Researcher: The target is a thioesterase domain-containing protein, with this sequence: MSPSETAPPDPAALLAAMPFAARLGVELHEAAPDRTVGSLPWSPEACTAGGVLHGGALMALADSVGAVCAYLNLPQGARTSTVESKTNFLRPVTSGRVHATARPLHVGGTLVVVQTDLRDDKDRLVGQTTQTQIVLAARSGAAG

The starting minibinder is: SLYEELKSRGRRRVLYYRKGDKMIAYDAFEKDGEMIIARYEFSDEEEYEEFKRIVRKIIEEQRR

Predicted complex (target, then binder):
């Protein structure tokens, strides 16, 4: 029996399905079609020179949170892959946590575009990511 | 109250999605070292939005 035919979405499985993000310390707090929220702690191991959180770590946080947001906007059974992602780094992060909030900018049959704001513990914008996800049909669950 | 019940839960992850005319929420939280998943289903949009609003408020309060 196929799990995808009879099982409801499993939030633990959805949240755990990103082992690289989990290894970095990314946490998901909310996953919804209109808003997905995650965070990543500053750590000395995740820094560039000078104690600033690595831009790649910020990109990984945004990519993970944005992909979940996009996934929740797909037709039943569809899949998605990232086509493009661009991050502007607007303020250094030297302590605390970075909080990611992803929202859809566009949801179409072929593309989903998600924008993710990255903010520090003082709610200051430290970066912003826009990513384009292609919508790929599944074998039997194409249209919803 | 619903707020007090939901606030009493520890570290959480929340998933929301729609399936047909139903709105579904899963609240996954840790209790005694185990991950517990509470499932809610709504047919009334107002109830669903109120639930979401309450949980989002709690998450904002716990964001530190």
């Amino acid at each position: 029996m196929s799990p995808s035919e009879t099982a409801p979405p499993d939030p633990a499985a959805l949240l755990a399905a990103m082992p690289f993000a989990a290894r970095l310390g990314v946490e998901l707090h909310e996953a919804a079609p209109d808003r997905t929220v995650g965070s990543l702690p500053w750590s000395p191991e995740a820094c560039t020179a000078g104690g600033v959180l690595h831009g790649g770590a910020l990109m990984a946080l945004a990519d993970s949170v944005g992909a979940v947001c996009a996934y929740l906007n797909l037709p039943q059974g569809a899949r998605t892959s990232t086509v493009e992602s661009k991050t502007n780094f607007l303020r250094p992060v030297t302590s605390g946590r970075v909080h990611a909030t992803a929202r859809p900018l566009h949801v179409g049959g072929t593309l989903v575009v998600v924008q993710t704001d990255l903010r520090d513990d003082k709610d200051r914008l430290v970066g912003q990511t826009t990513q384009t996800q292609i919508v790929l049909a599944a074998r039997s669950g194409a249209a919803g | 109250s619903l707020y007090e019940e939901l606030k009493s839960r520890g570290r959480r992850r929340v998933l929301y999605y729609r399936k047909g005319d139903k709105m579904i929420a899963y609240d996954a939280f840790e209790k005694d070292g185990e991950m517990i998943i509470a499932r809610y289903e709504f047919s009334d949009e107002e109830e669903y939005e109120e639930f979401k609003r309450i949980v989002r408020k709690i998450i904002e309060e716990q964001r530190r």

Modeller: All structures and binding outcomes here are computed predictions, not laboratory measurements.

Researcher: What does R13L do in the binder's first strand?

Modeller: It is expected to help greatly. Arginine lies against target L15 and L28. Leucine keeps those contacts and adds target P11, H29 and E30, although binder Y17 loses target P9. A compact, nonpolar side chain probably fits this partly hydrophobic patch better than a long, charged one. This variant becomes the current lead.

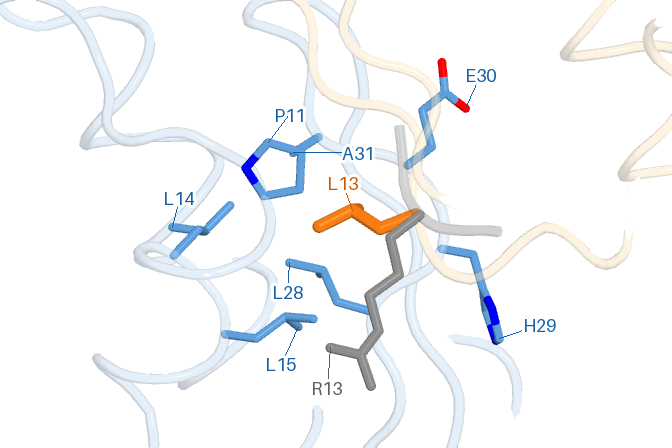
R13L near target P11, L15 and L28, with the old side chain gray, the new one orange and target residues blue. Here and below, any dashes link polar atoms that lie close in one sampled model; only those that persist from model to model count as bonds in the text.

Researcher: And Y16W, further along that strand?

Modeller: That is expected to hurt. Like tyrosine, tryptophan rests against target E30 and A32 and keeps the backbone hydrogen bond to target A31. Binder Y17 even gains target P33, so the contacts do not explain the setback. Tyrosine stays.

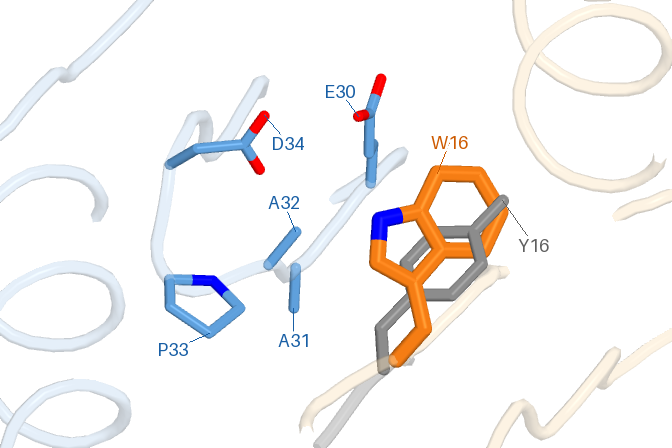
Y16W beside target E30, A31 and A32.

Researcher: What about Y16V/R63V, which also changes the second helix?

Modeller: The pair is expected to hurt, and is dropped. V16 retains target A31 and A32 but misses E30. Binder R63 had touched target H99, hydrogen-bonded to the D120 backbone and formed a salt bridge with D123, whereas valine meets only target H29. Binder R64 takes over H99 and D123, apparently without making up the difference. Either replacement could be responsible.

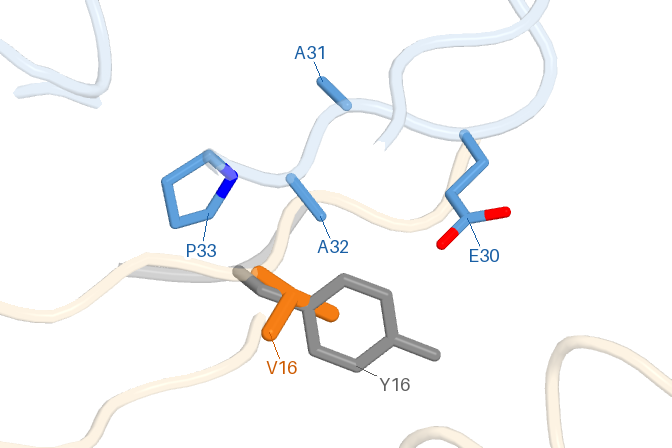
Y16V beside target E30, A31 and A32.

Researcher: How does Y17D fare in the first strand?

Modeller: It is expected to hurt, so Y17 stays. Tyrosine leans on target P8, while aspartate sits by P9, and other binder contacts with target E30 rearrange. An aromatic ring plausibly suits this proline-rich loop better than a small, charged group.

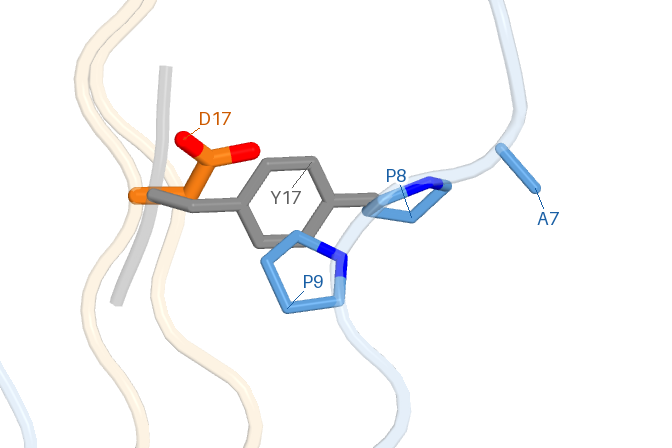
Y17D near target P8 and P9.

Researcher: Take Y16R/M35I, in the first and third strands.

Modeller: Together they are expected to hurt badly, and neither is kept. In the current lead, Y16 contacts target E30, A31 and A32, and M35 touches target A12. The variant cannot be placed reliably on the target, so its contacts are unknown and the blame cannot be divided.

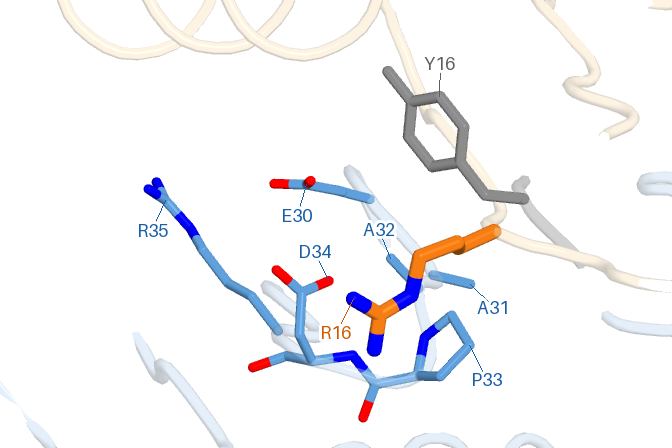
Y16R near target E30, A31 and A32, with the variant overlaid on the earlier design's pose.

Researcher: What happens with L15V/I37W, in those same strands?

Modeller: This combination is expected to hurt and is set aside. Binder L15 reaches target D10, P11, A31 and L72, while the shorter valine keeps only P11 and A31. W37 retains isoleucine's contact with target P11 and adds A12, which binder M35 loses. Valine may underfill its site, but tryptophan's bulk could also matter.

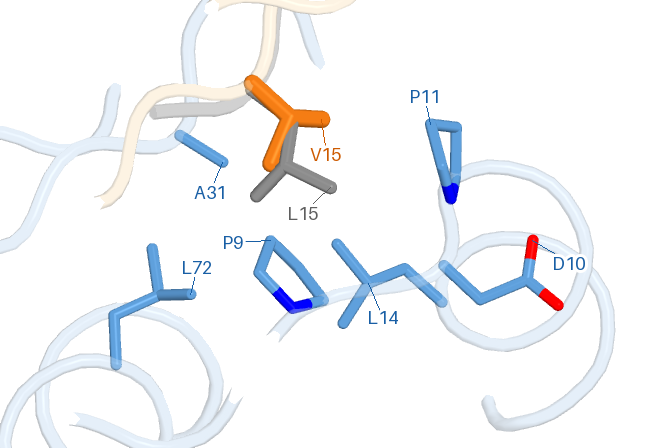
L15V among target D10, P11, A31 and L72.

Researcher: And R64N, at the binder's C-terminus?

Modeller: It is expected to make little difference. Arginine has no lasting contact with the target, and asparagine forms a hydrogen bond to target D121. A bond at an exposed chain end may be worth little, since water competes for it. The current lead is unchanged.

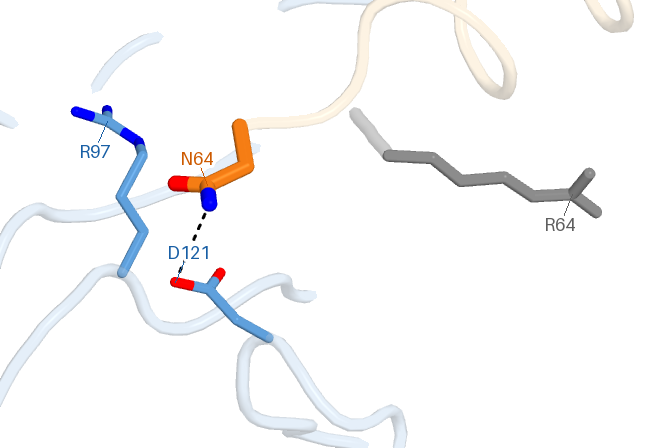
R64N near target R97 and D121, with the old binder overlaid on the new pose.

Researcher: What about R12F/Y17I, in the loop before the first strand and in the strand itself?

Modeller: Expect these to hurt considerably. R12 only grazes target L15, L28 and H29, and phenylalanine just brushes the latter two. I17 trades target P8 for P9, while binder V14 loses target E30 and binder M35 loses target A12. Removing the ring at 17 may contribute, as with Y17D, but its share is unknown. Both replacements are discarded.

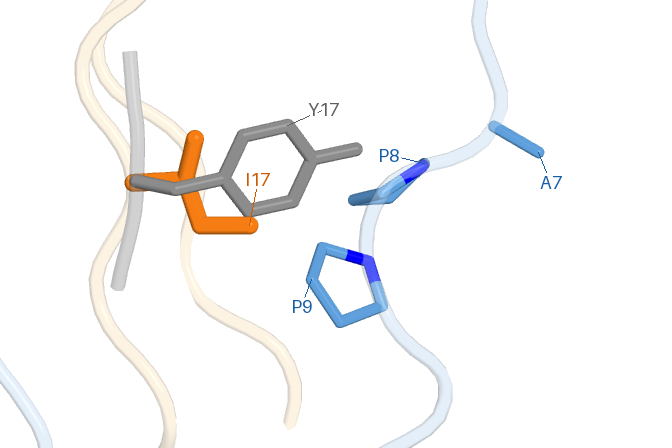
Y17I near target P8 and P9.

Researcher: How about Y16H/R64N?

Modeller: This pair is expected to help. Histidine preserves the backbone bond to target A31 and the contact with A32, and it hydrogen-bonds to target E30, which tyrosine simply lay against. N64 only skims target D121. Elsewhere, binder R11 gains a salt bridge with target E27, binder L15 reaches target P9, and Y17 reaches target P33.

Since R64N alone changed little, histidine is the likely cause, perhaps because its small ring places a hydrogen-bond donor beside E30. Both replacements join R13L in the current lead.

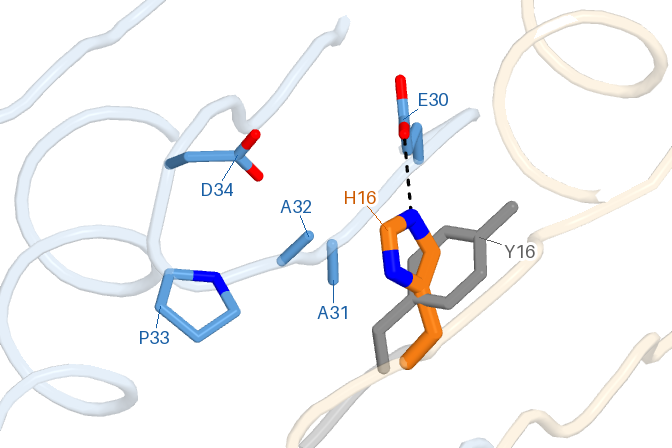
Y16H beside target E30, A31 and A32.

Researcher: What does R12A do in the loop?

Modeller: It is expected to hurt, so arginine remains. Both side chains make only glancing contact with target L28 and H29, which explains little. Further away, binder R56 loses its salt bridge to target D34 and binder I59 loses target E30, so the effect may be indirect.

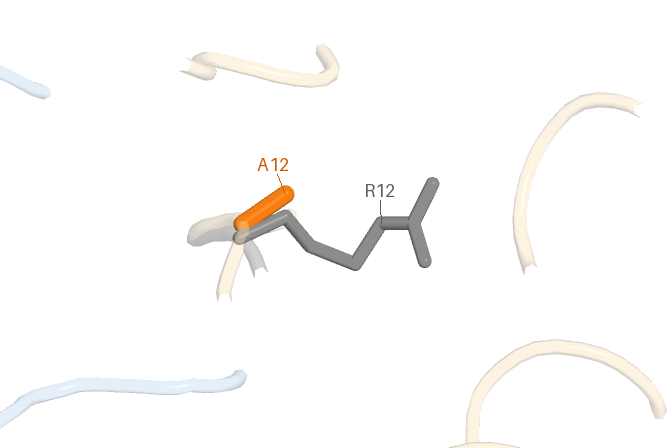
R12A, with no target residue close enough to be drawn.

Researcher: And I37K in the third strand?

Modeller: Lysine is expected to hurt a great deal. It keeps isoleucine's contact with target P11 and adds a salt bridge to target D10. However, binder Y17 loses target P33, and R63 loses its bond to the target D120 backbone. Branched, nonpolar isoleucine may support the strand and cover the proline better, outweighing an exposed charge pair. I37 is retained.

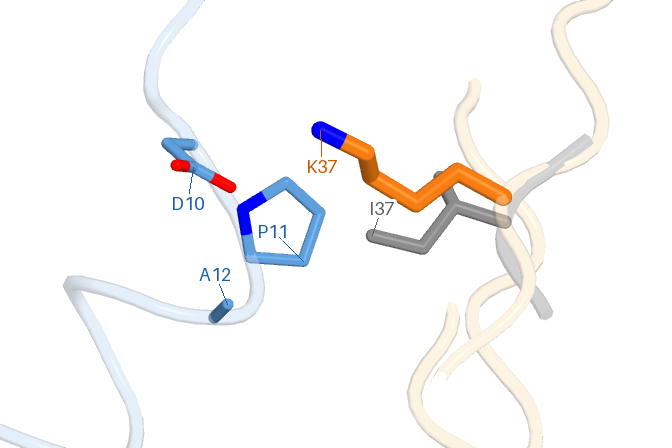
I37K near target D10, P11 and A12.

Researcher: What if the first strand carries H16K?

Modeller: That is expected to hurt severely, and H16 stays. Histidine bonds to target E30 and A31 and touches A32, but the lysine variant has no dependable predicted position. Together with the earlier variant containing R16, this suggests that a long, positive side chain is a poor match here, despite the acidic E30 nearby.

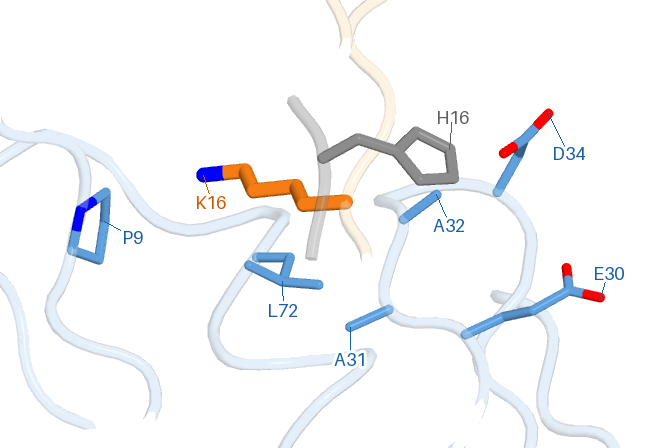
H16K near target E30, A31, A32 and D34.

Researcher: How does L15Y/R63Q compare with the current lead?

Modeller: It is expected to hurt. Y15 keeps leucine's contacts with target D10, P11, A31 and L72, loses P9, and adds L14 and a hydrogen bond to the P8 backbone. Q63 touches and hydrogen-bonds to target H99 but gives up arginine's links to D120 and D123. Those losses could outweigh any gain from tyrosine, or the ring could itself fit poorly. Neither is carried forward.

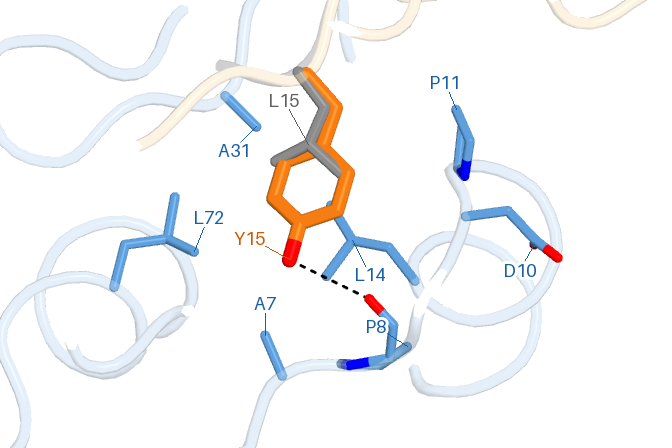
L15Y among target P8, P11, L14, A31 and L72.

Researcher: What about R11Y, in the loop before the first strand?

Modeller: It is expected to hurt substantially. Arginine's salt bridge with target E27 disappears, and tyrosine finds no stable partner. The binder shifts: its L13 leaves target P11, L15 and L28, and its H16 forms a backbone bond with target H29. The charge pair may help hold the strands in register, so R11 is kept.

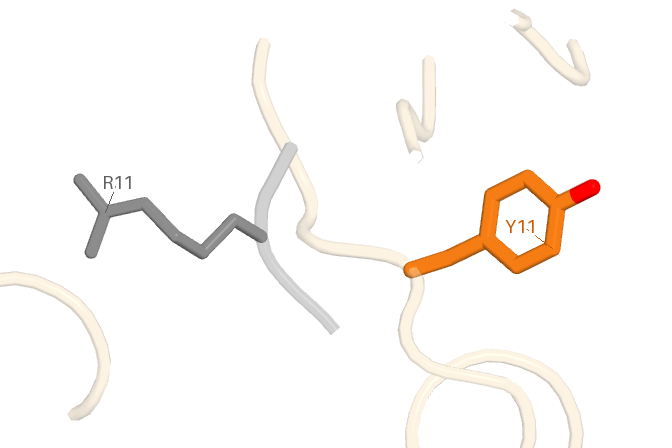
R11Y, with the old binder overlaid on the new pose and no target residue close enough to be drawn.

Researcher: And L13R, restoring the starting residue?

Modeller: The reversal is expected to hurt sharply. Leucine nestles against target P11, L15, L28, H29 and E30, whereas arginine merely skirts L28 and H29. Binder Y26 and I37 also lose target P11, and Y17 loses target P33. Leucine seems to seat the surrounding sheet as well as filling its own site, and it stays.

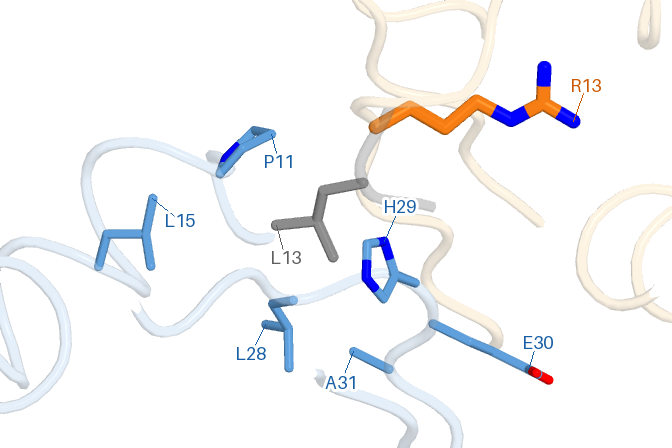
L13R among target P11, L15, L28, H29 and E30.

Researcher: What does R63H do in the second helix?

Modeller: It is expected to hurt, leaving R63 in place. Histidine still touches target H99 but loses the D120 backbone bond and the D123 salt bridge. Arginine's reach and charge probably matter here, which is consistent with the paired variants containing V63 and Q63.

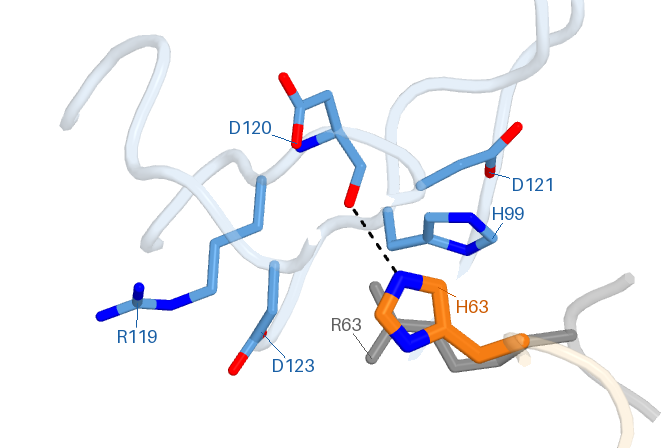
R63H near target H99, D120 and D123.

Researcher: And L15N in the first strand?

Modeller: Asparagine is expected to hurt heavily and is not adopted. Leucine sits among target P9, D10, P11, A31 and L72, while the variant yields no trustworthy placement. Asparagine is similar in size but polar, and burying its amide in this mostly nonpolar site would probably be costly.

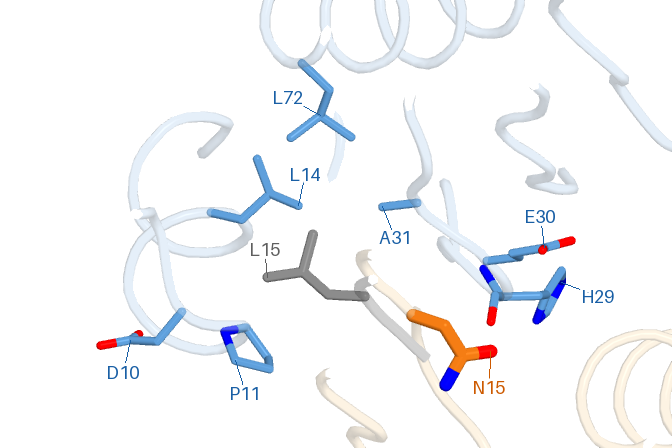
L15N near target P11, A31 and L72, with the variant overlaid on the earlier design's pose.

Researcher: Which design comes out best overall?

Modeller: The one carrying R13L/Y16H/R64N. It is predicted to bind far better than the start, with a confidently modelled interface. Its sequence is: SLYEELKSRGRRLVLHYRKGDKMIAYDAFEKDGEMIIARYEFSDEEEYEEFKRIVRKIIEEQRN

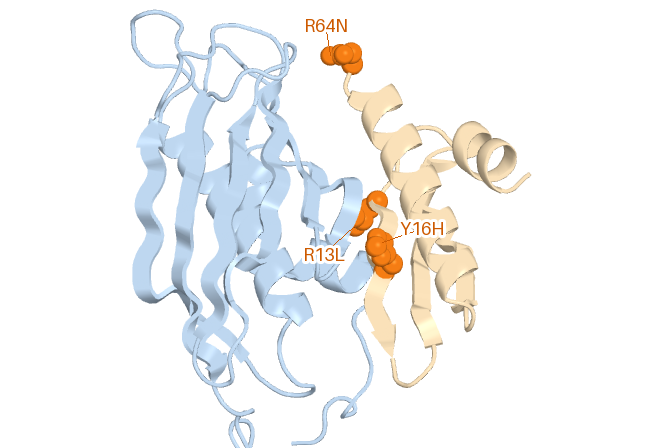
The whole final complex, with the target pale blue, the binder pale orange and side chains that differ from the start shown as orange spheres.

Researcher: What does this target want from a binder?

Modeller: The predictions favor a strand that pairs with the target's own, through backbone bonds from binder V14 to target H29 and A31, and from binder H16 to A31. They favor leucine at binder 13, against target P11, L15 and L28, and at binder 15, against target P11, A31 and L72. Histidine suits position 16 beside target E30, tyrosine suits 17 by the target's prolines, and isoleucine suits 37 over target P11.

Around that core, they favor arginine at binder 11 for target E27, at 63 for target D120 and D123, and, for less clear reasons, at 12. Binder K52 and R56 also pair with the target's acidic residues, but were never varied. Position 64 accepts arginine or asparagine.

The predictions argue against arginine at 13, asparagine at 15, lysine or tryptophan at 16, aspartate at 17 and lysine at 37. An added hydrogen bond or salt bridge does not by itself improve predicted binding, and seems a poor trade for a well-fitted nonpolar side chain.